The target is NADH-quinone oxidoreductase subunit NuoE, and the starting design is a helical minibinder of 88 residues. Every structure and every effect on binding described here is computed, not measured.

Target sequence: MKNECDVVEVIINKYGGNHDSVIAILQDIQSEYHYLPETALRVVAKNLELPLIQVYGVATFFKAFSLKPRGEHLIKLCVGTACHVRGAQPALDEVKRQLGIEAGETTEDMMFTLETVNCLGACALGPIMVVGEEYHGEMSPKKIKKILSDYKKATRSRRHDEIRVGT

Starting design: GAARARAERDFRFPASLLRQLERMALNRAAGKGEAERERIRRVFKERLEELRKSYLKLAREKEEVTFEDLFAAFKAEYAPVEALFFNQ

In silico complex, binder last:
């Protein structure tokens, strides 16, 4: 049962097909897919008998929802206003250069999403870059280049294997 | 009249959203005591009433009420309760 429509219908039926649960339904869909696909929103609108514009209204209103796939790896770079901002800016510039995107954007191949965060109370180990759940301290342009290269290689290898398995 | 009828039709879905949010807030407040749960119920009752008044005002004052008008009014009534869901 891998069809997106089937999965979405299972989620809807969990809540009795009731439009009074549209927020919970969208939360479960986003938990499954990590964003809200357009096709999923159309299935929700149809099954709950809601105008599609109302479903999109909910999906765009709450910060927790995303209508676009986020990159496979979320990069968080600390750029807090604390005493270490000077070191964080060259690091941010290097990440932007390596990925070809600005903060808040996702790479064209959907591999990375770049976000900036304020100081997390560990600026003495800064600049800090978090990739997914992995913390990297004392970031320099050279280390950033190496780390991102390693993630690119590992991700391309894994994506290649998934294609061979027939997804 | 016609303005009231339009306002009540427009209010139905946003009211459902606020009621869903109220249920979520009460669920998150489980174990915090009845006084906090009653405070939450009172706050959402107030947001619902203010939203209904806003929609009626829009319907009476504007020849054409847009989605943007209704969205802005809903956003204004959600703002006071946002902290219940967004740990700030």
């Amino acid at each position: 049962m891998k069809n997106e429509c089937d999965v979405v219908e299972v989620i809807i039926n969990k809540y009795g097909g009731n439009h009074d649960s549209v927020i919970a339904i969208l939360q479960d869909i986003q938990s499954e897919y990590h964003y809200l696909p357009e096709t999923a929103l159309r299935v929700v609108a149809k099954n709950l008998e809601l105008p599609l514009i109302q479903v999109y209204g909910v999906a765009t209103f709450f910060k927790a929802f995303s209508l676009k796939p986020r990159g496979e790896h979320l990069i968080k770079l600390c750029v807090g206003t604390a005493c270490h901002v000077r070191g964080a800016q060259p690091a941010l510039d290097e990440v932007k250069r390596q990925l070809g995107i600005e903060a808040g954007e996702t790479t064209e191949d959907m591999m990375f999403t770049l976000e900036t965060v304020n100081c997390l109370g560990a600026c003495a180990l800064g600049p800090i870059m978090v990739v997914g759940e992995e913390y990297h301290g004392e970031m320099s342009p050279k280390k950033i280049k190496k780390i991102l290269s390693d993630y690119k290689k590992a991700t391309r290898s894994r994506r290649h294997d998934e294609i061979r398995v027939g997804t | 009249g016609a303005a009231r009828a339009r306002a009540e039709r427009d209010f139905r879905f946003p009211a459902s959203l606020l009621r869903q949010l109220e249920r979520m807030a009460l669920n998150r407040a489980a174990g915090k005591g009845e006084a906090e749960r009653e405070r939450i119920r009172r706050v959402f009752k107030e947001r619902l009433e203010e939203l209904r008044k806003s929609y009626l005002k829009l319907a009476r004052e504007k020849e054409e009420v847009t989605f943007e008008d209704l969205f802005a009014a809903f956003k204004a009534e959600y703002a006071p309760v946002e902290a219940l869901f967004f740990n700030q």

The binder meets the target with helices 1 and 3. On helix 1, F13, L17, L21 and M24 cover a largely hydrophobic patch formed by the target's V22, I23, L50, Q54, V58 and F62. Beside them, the binder's S16 and R23 hydrogen-bond to the target's D20, and its Q20 bonds to the backbone of the target's D20, V22 and I23.

On helix 3, F71, F74, K75 and Y78 gather around the target's F61, with Y78 also reaching F62. The binder's E82 forms a salt bridge with the target's K63.

## Round 1: Y55F

Y55F is flagged for a predicted affinity gain. The edit removes a hydroxyl on helix 2, where neither residue keeps a steady contact with the target. The new contacts are on helix 3: the binder's F67 now lies against the target's I53 and G57, and F71 also reaches G57. A small adjustment in how the helices pack together may be responsible. This variant becomes the parent.

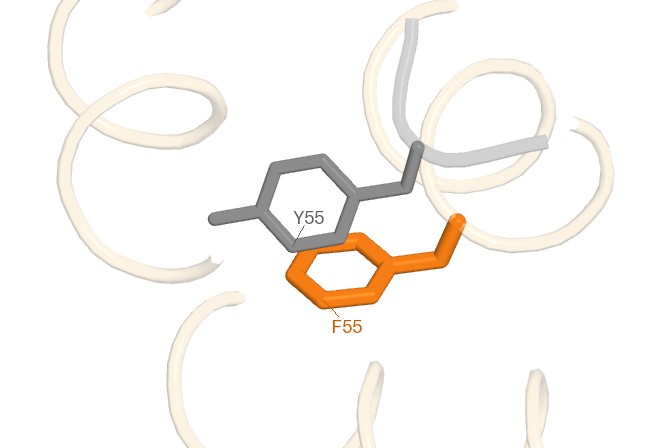
The binder's Y55F, with no target residue near enough to draw; close-ups show old side chains in gray, new ones in orange and target residues in blue. Here and below, any dashes link polar atoms that lie close in one sampled model; some don't hold up in repeat predictions, and the text doesn't count them.

## Round 2: S16R

With S16R, the binder is expected to bind much less tightly. The parent's serine hydrogen-bonds to the target's D20, while the arginine variant has no reliable placement on the target. Arginine might seem a natural partner for aspartate, but it is probably too long for a gap that serine already spans.

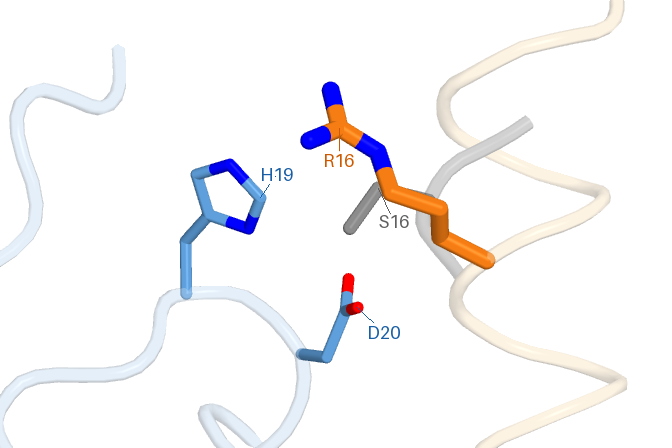
S16R beside the target's H19 and D20.

## Round 3: R12E/R23Q/P80K

Introduced together, R12E/R23Q/P80K are a large setback for predicted binding. The binder's R23 bonds to the backbone of the target's D20, and the shorter glutamine loses that link. E12 only grazes the target's H19, and position 80 stays clear of the target with either residue.

Elsewhere, the binder's F13 gains the target's V22 and F67 gains Q54, while F74 loses F62. The missing hydrogen bond is a plausible cause, as is the removal of positive charge near an acidic target residue, but the edits cannot be judged separately.

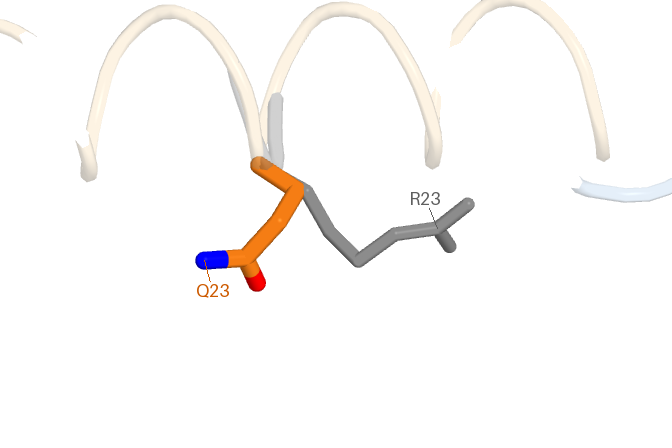
R23Q, with the old binder overlaid on the new pose and no target residue near enough to draw.

## Round 4: K75V

The computed verdict on K75V is an impaired binder. Lysine and valine both rest against the target's F61, and the binder's F67 even adds a contact with the target's Q54, so the contacts do not explain the loss. Lysine's long, flexible chain may cover the ring better, and valine is also less well suited to a helix.

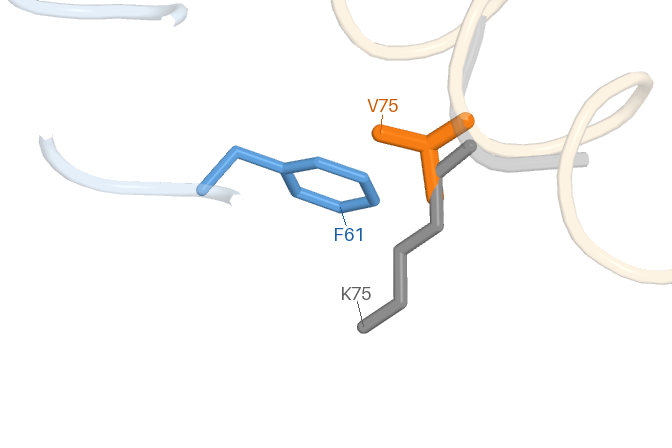
K75V next to the target's F61.

## Round 5: Y78L

Y78L draws a flag for a large predicted loss of affinity. The parent's tyrosine lies against both F61 and F62 of the target, and with leucine the complex no longer takes a well-defined shape. Hydrophobicity alone appears insufficient here: this pair of target rings probably needs the reach and flat face of an aromatic partner.

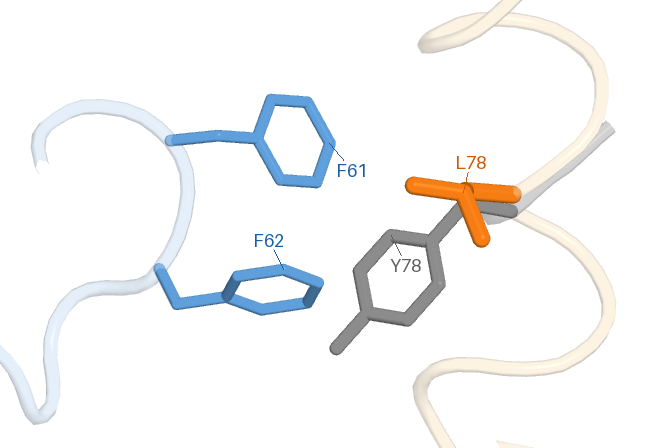
Y78L placed on the parent's pose, with the target's F61 and F62.

## Round 6: Q20F/F71P/Y78R

With Q20F/F71P/Y78R, binding is expected to be far weaker, and the binder sits differently. In the parent, Q20 hydrogen-bonds to the target's backbone at H19, D20, V22 and I23. Phenylalanine cannot make these bonds and instead lands on the target's V22, L50, Q54 and V58, the patch the binder's F13 normally covers.

P71 gives up the phenylalanine's contacts with the target's G57 and V58 and probably distorts helix 3. R78 still touches the target's F61 and bonds to its backbone, but loses F62. Any of these changes could contribute.

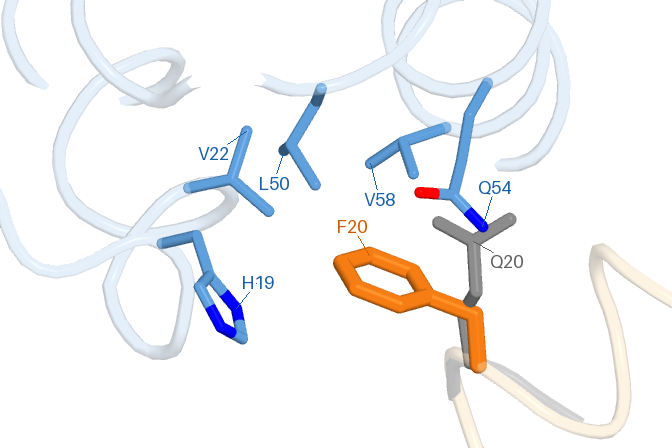
Q20F with the old binder overlaid on the new pose, showing the target's H19, V22, L50, Q54 and V58.

## Round 7: Q20Y/F74I/F86Q

Q20Y/F74I/F86Q is a severe setback for modelled binding, leaving no trustworthy pose. Tyrosine replaces the compact amide that bonds to the target's backbone around D20, and isoleucine removes a ring that lay against the target's F61 and F62. The binder's F86 has no steady target contact in the parent, so the first two edits are the likelier causes, though neither is isolated.

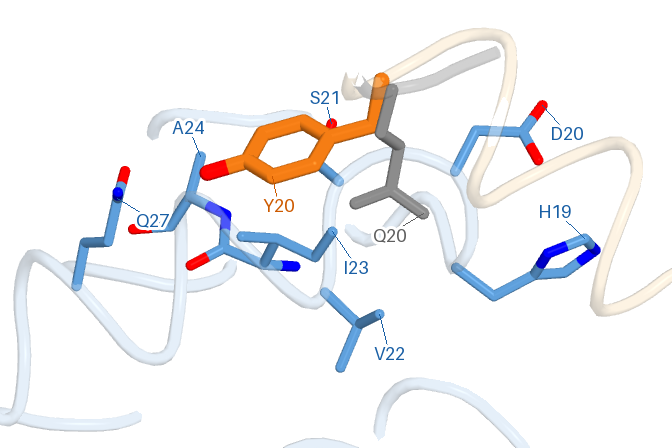
Q20Y placed on the parent's pose, near the target's H19, D20, S21, V22 and I23.

## Round 8: L21K

For L21K, the predicted verdict is a badly impaired binder. The leucine fits against the target's I23 and F62, between the regions covered by helices 1 and 3. With lysine, the binder finds no convincing position. The likely reason is the cost of burying a charge among nonpolar side chains.

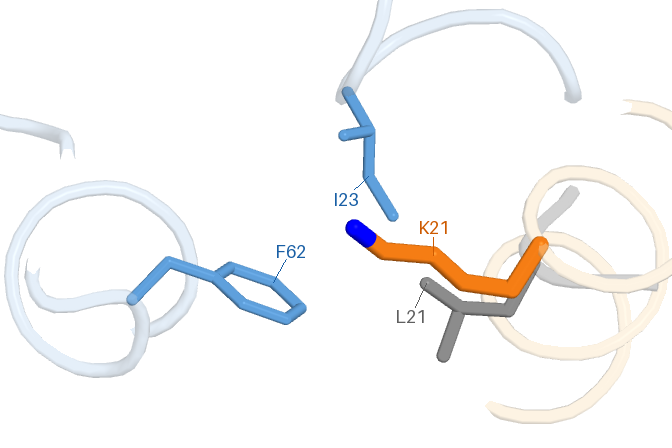
L21K placed on the parent's pose, with the target's I23 and F62.

## Round 9: R23Y

The flag on R23Y is a predicted affinity loss. Arginine's hydrogen bond to the backbone of the target's D20 disappears, and tyrosine makes no lasting contact in its place. The binder's F67 picks up the target's Q54, evidently without making up the difference. As with glutamine in round 3, the replacement seems unable to match arginine's long, flexible hydrogen-bond donor.

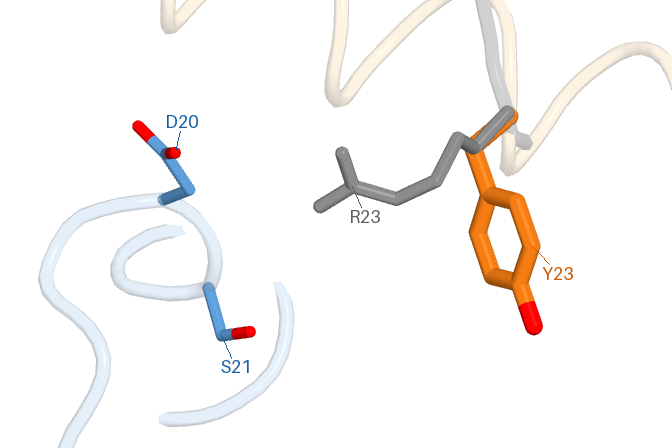
R23Y beside the target's D20 and S21.

## Round 10: F13Q/Q20M/F71R

With F13Q/Q20M/F71R, the binder is expected to hold far less tightly, and its placement becomes uncertain. Polar side chains replace F13, which covers the target's L50, Q54 and V58, and F71, which covers G57 and V58. Methionine is close to glutamine in size but cannot reproduce its bonds to the target's backbone. Each edit looks mismatched to its surroundings, and the blame cannot be divided.

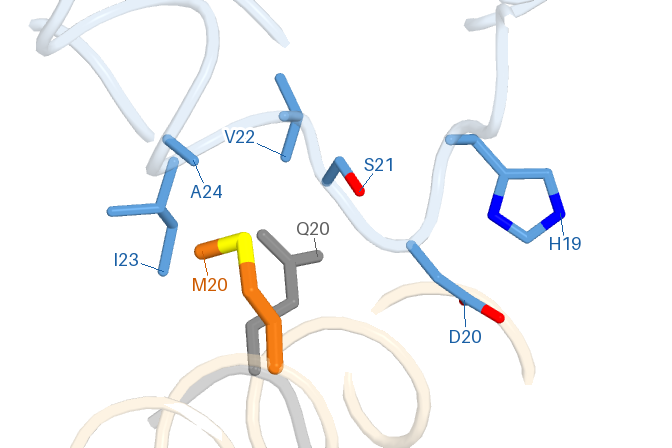
Q20M placed on the parent's pose, near the target's H19, D20, S21, V22 and I23.

## Round 11: L70A

Introduced on helix 3, L70A is an improvement for predicted binding. The leucine only brushes the target's Q54, and alanine has no steady target contact. The binder's F67 now reaches Q54, while Q20 loses its bond to the target's H19 and F74 loses the target's F62.

Trimming a marginal side chain may let helix 3 settle better. The new F67 contact is not a full explanation, since it also appears in the weaker variants of rounds 3, 4 and 9. L70A joins Y55F in the parent.

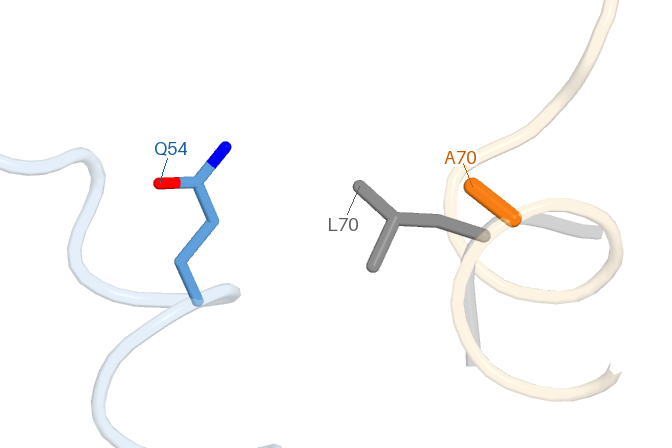
L70A near the target's Q54.

## Round 12: F13L/R23E/F67Y

The verdict on F13L/R23E/F67Y is a much poorer binder in the prediction, with no dependable pose. Leucine shrinks the side chain covering the target's L50, Q54 and V58. Glutamate replaces a donor to the target's D20 backbone and brings negative charge near that aspartate. Tyrosine adds a hydroxyl to the ring lying on the target's I53 and Q54. This round does not show which matters most.

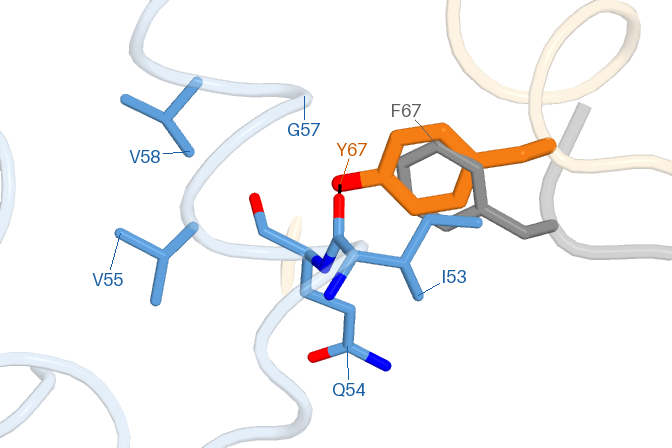
F67Y with the target's I53, Q54, V55, G57 and V58.

## Round 13: S16Y

S16Y is flagged for a steep predicted drop in affinity. Tyrosine keeps a hydroxyl but carries it much farther out than the serine that bonds to the target's D20, and no clear binding pose emerges. Together with S16R, this suggests that the position has little room for a large side chain, whether charged or aromatic.

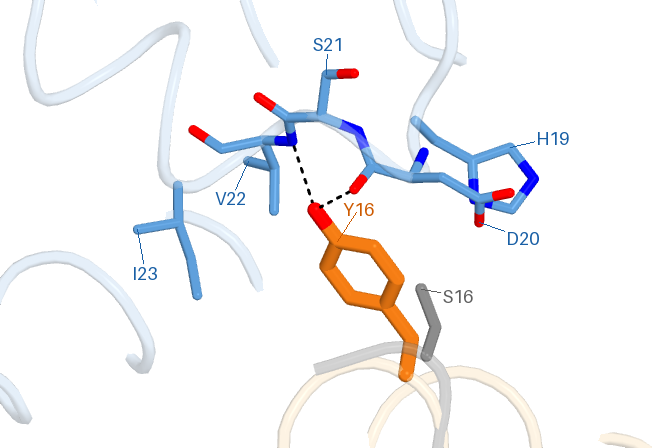
S16Y near the target's H19, D20, S21, V22 and I23.

## Round 14: P14I/G31P/A73L

With P14I/G31P/A73L, the binder is expected to bind more tightly. None of these positions has a steady target contact before or after. The gains lie near the start of helix 1, where the binder's R9 now rests on the target's P51, D10 hydrogen-bonds to Q54, and F13 extends to V22.

Removing a proline could make that stretch of helix more regular, but G31P and A73L may also shape the fold, so no single edit can be credited. All three pass into the parent.

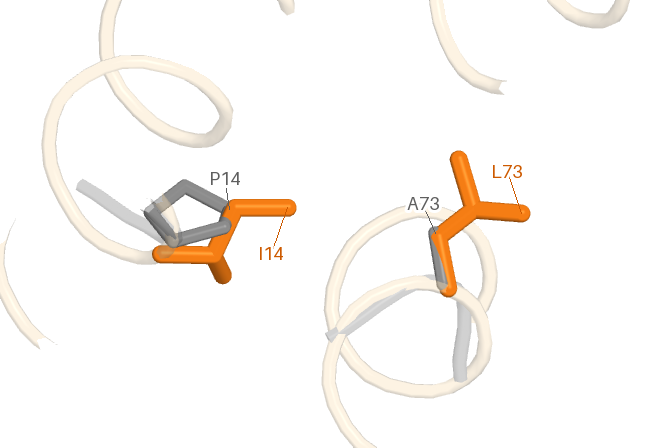
P14I and A73L, with no target residue near enough to draw.

## Round 15: D10Q/Q20D/K75L

Together, D10Q/Q20D/K75L are a major setback for computed binding, and the pose is no longer well determined. D10Q alters the partner of the target's Q54, and K75L shortens a side chain lying on the target's F61. Q20D swaps the amide that bonds to the target's backbone for a shorter, negatively charged group close to the target's own D20. That looks the least compatible change, although it is not tested alone.

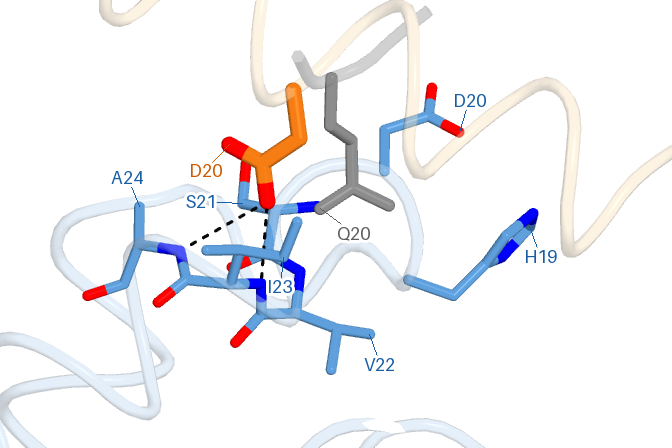
Q20D placed on the parent's pose, near the target's H19, D20, S21, V22 and I23.

## Round 16: R19L

For R19L, the predicted verdict is a roughly equivalent binder. Neither arginine nor leucine holds a steady target contact, which fits a tolerant position. The bond between the binder's S16 and the target's D20 drops out at little apparent cost, suggesting that serine's small size matters more than that bond. The parent keeps R19.

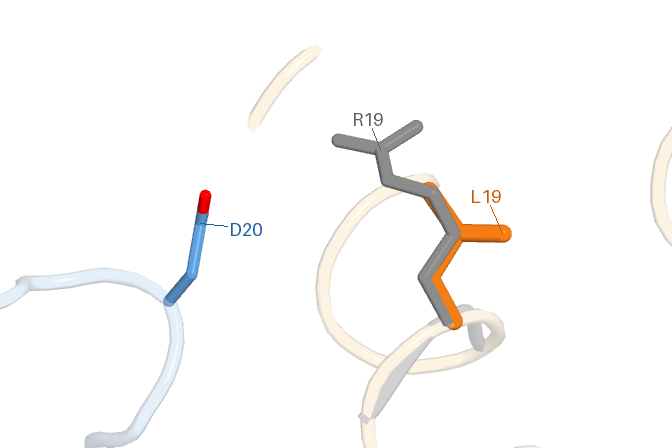
R19L near the target's D20.

## Round 17: F13L

F13L carries a flag for a large predicted affinity loss. Phenylalanine spans the target's V22, L50, Q54 and V58, whereas leucine keeps only Q54. The binder's S16 also loses its bond to the target's D20, and F67 loses the target's I53 and G57. The ring appears to fill this patch and steady both contacting helices, so this edit may account for much of the loss in round 12.

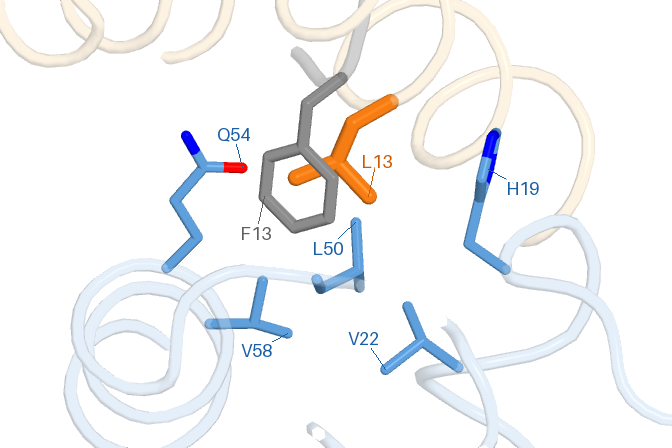
F13L with the target's H19, V22, L50, Q54 and V58.

## The best design and what the target wants

The best design is the parent from round 14, carrying P14I/G31P/Y55F/L70A/A73L. It is predicted to bind far better than the starting design, with a confidently modelled interface.

Final design: GAARARAERDFRFIASLLRQLERMALNRAAPKGEAERERIRRVFKERLEELRKSFLKLAREKEEVTFEDAFALFKAEYAPVEALFFNQ

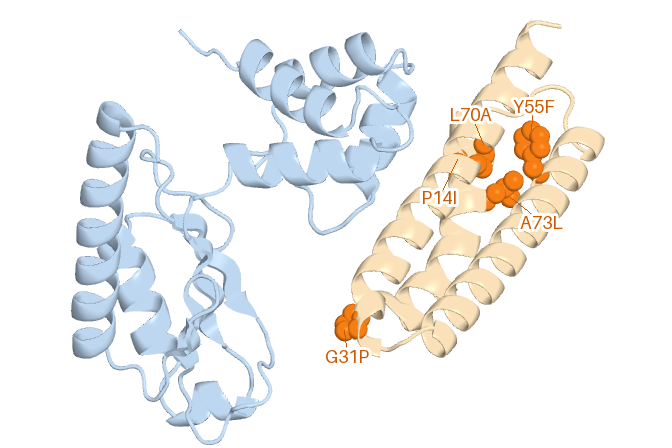
The whole final complex, with the target in pale blue, the binder in pale orange and the side chains that differ from the start as orange spheres.

On helix 1, the predictions favor an aromatic F13 over the target's V22, L50, Q54 and V58, and a nonpolar L21 against its I23 and F62. The binder's L17 and M24 complete this surface, though neither is varied. Facing the target's loop around D20, they favor a small residue at binder position 16, arginine at 23 and glutamine at 20. Every variant replacing that glutamine fares far worse, but always alongside other edits.

On helix 3, the predictions favor rings: F67 and F71 over the target's G57, whose lack of a side chain leaves room for them, and F74 and Y78 against its F61 and F62. Of these, only Y78 is tested alone. Lysine is preferred to valine at binder position 75.

The modelled gains all come from positions with little or no target contact, and they coincide with added contacts by the binder's R9, D10, F13, F67 and F71. The predictions therefore favor adjusting the scaffold around the interface while avoiding leucine in place of F13 or Y78, bulk at position 16, charge at position 21, and the loss of the Q20 and R23 bonds to the target's backbone.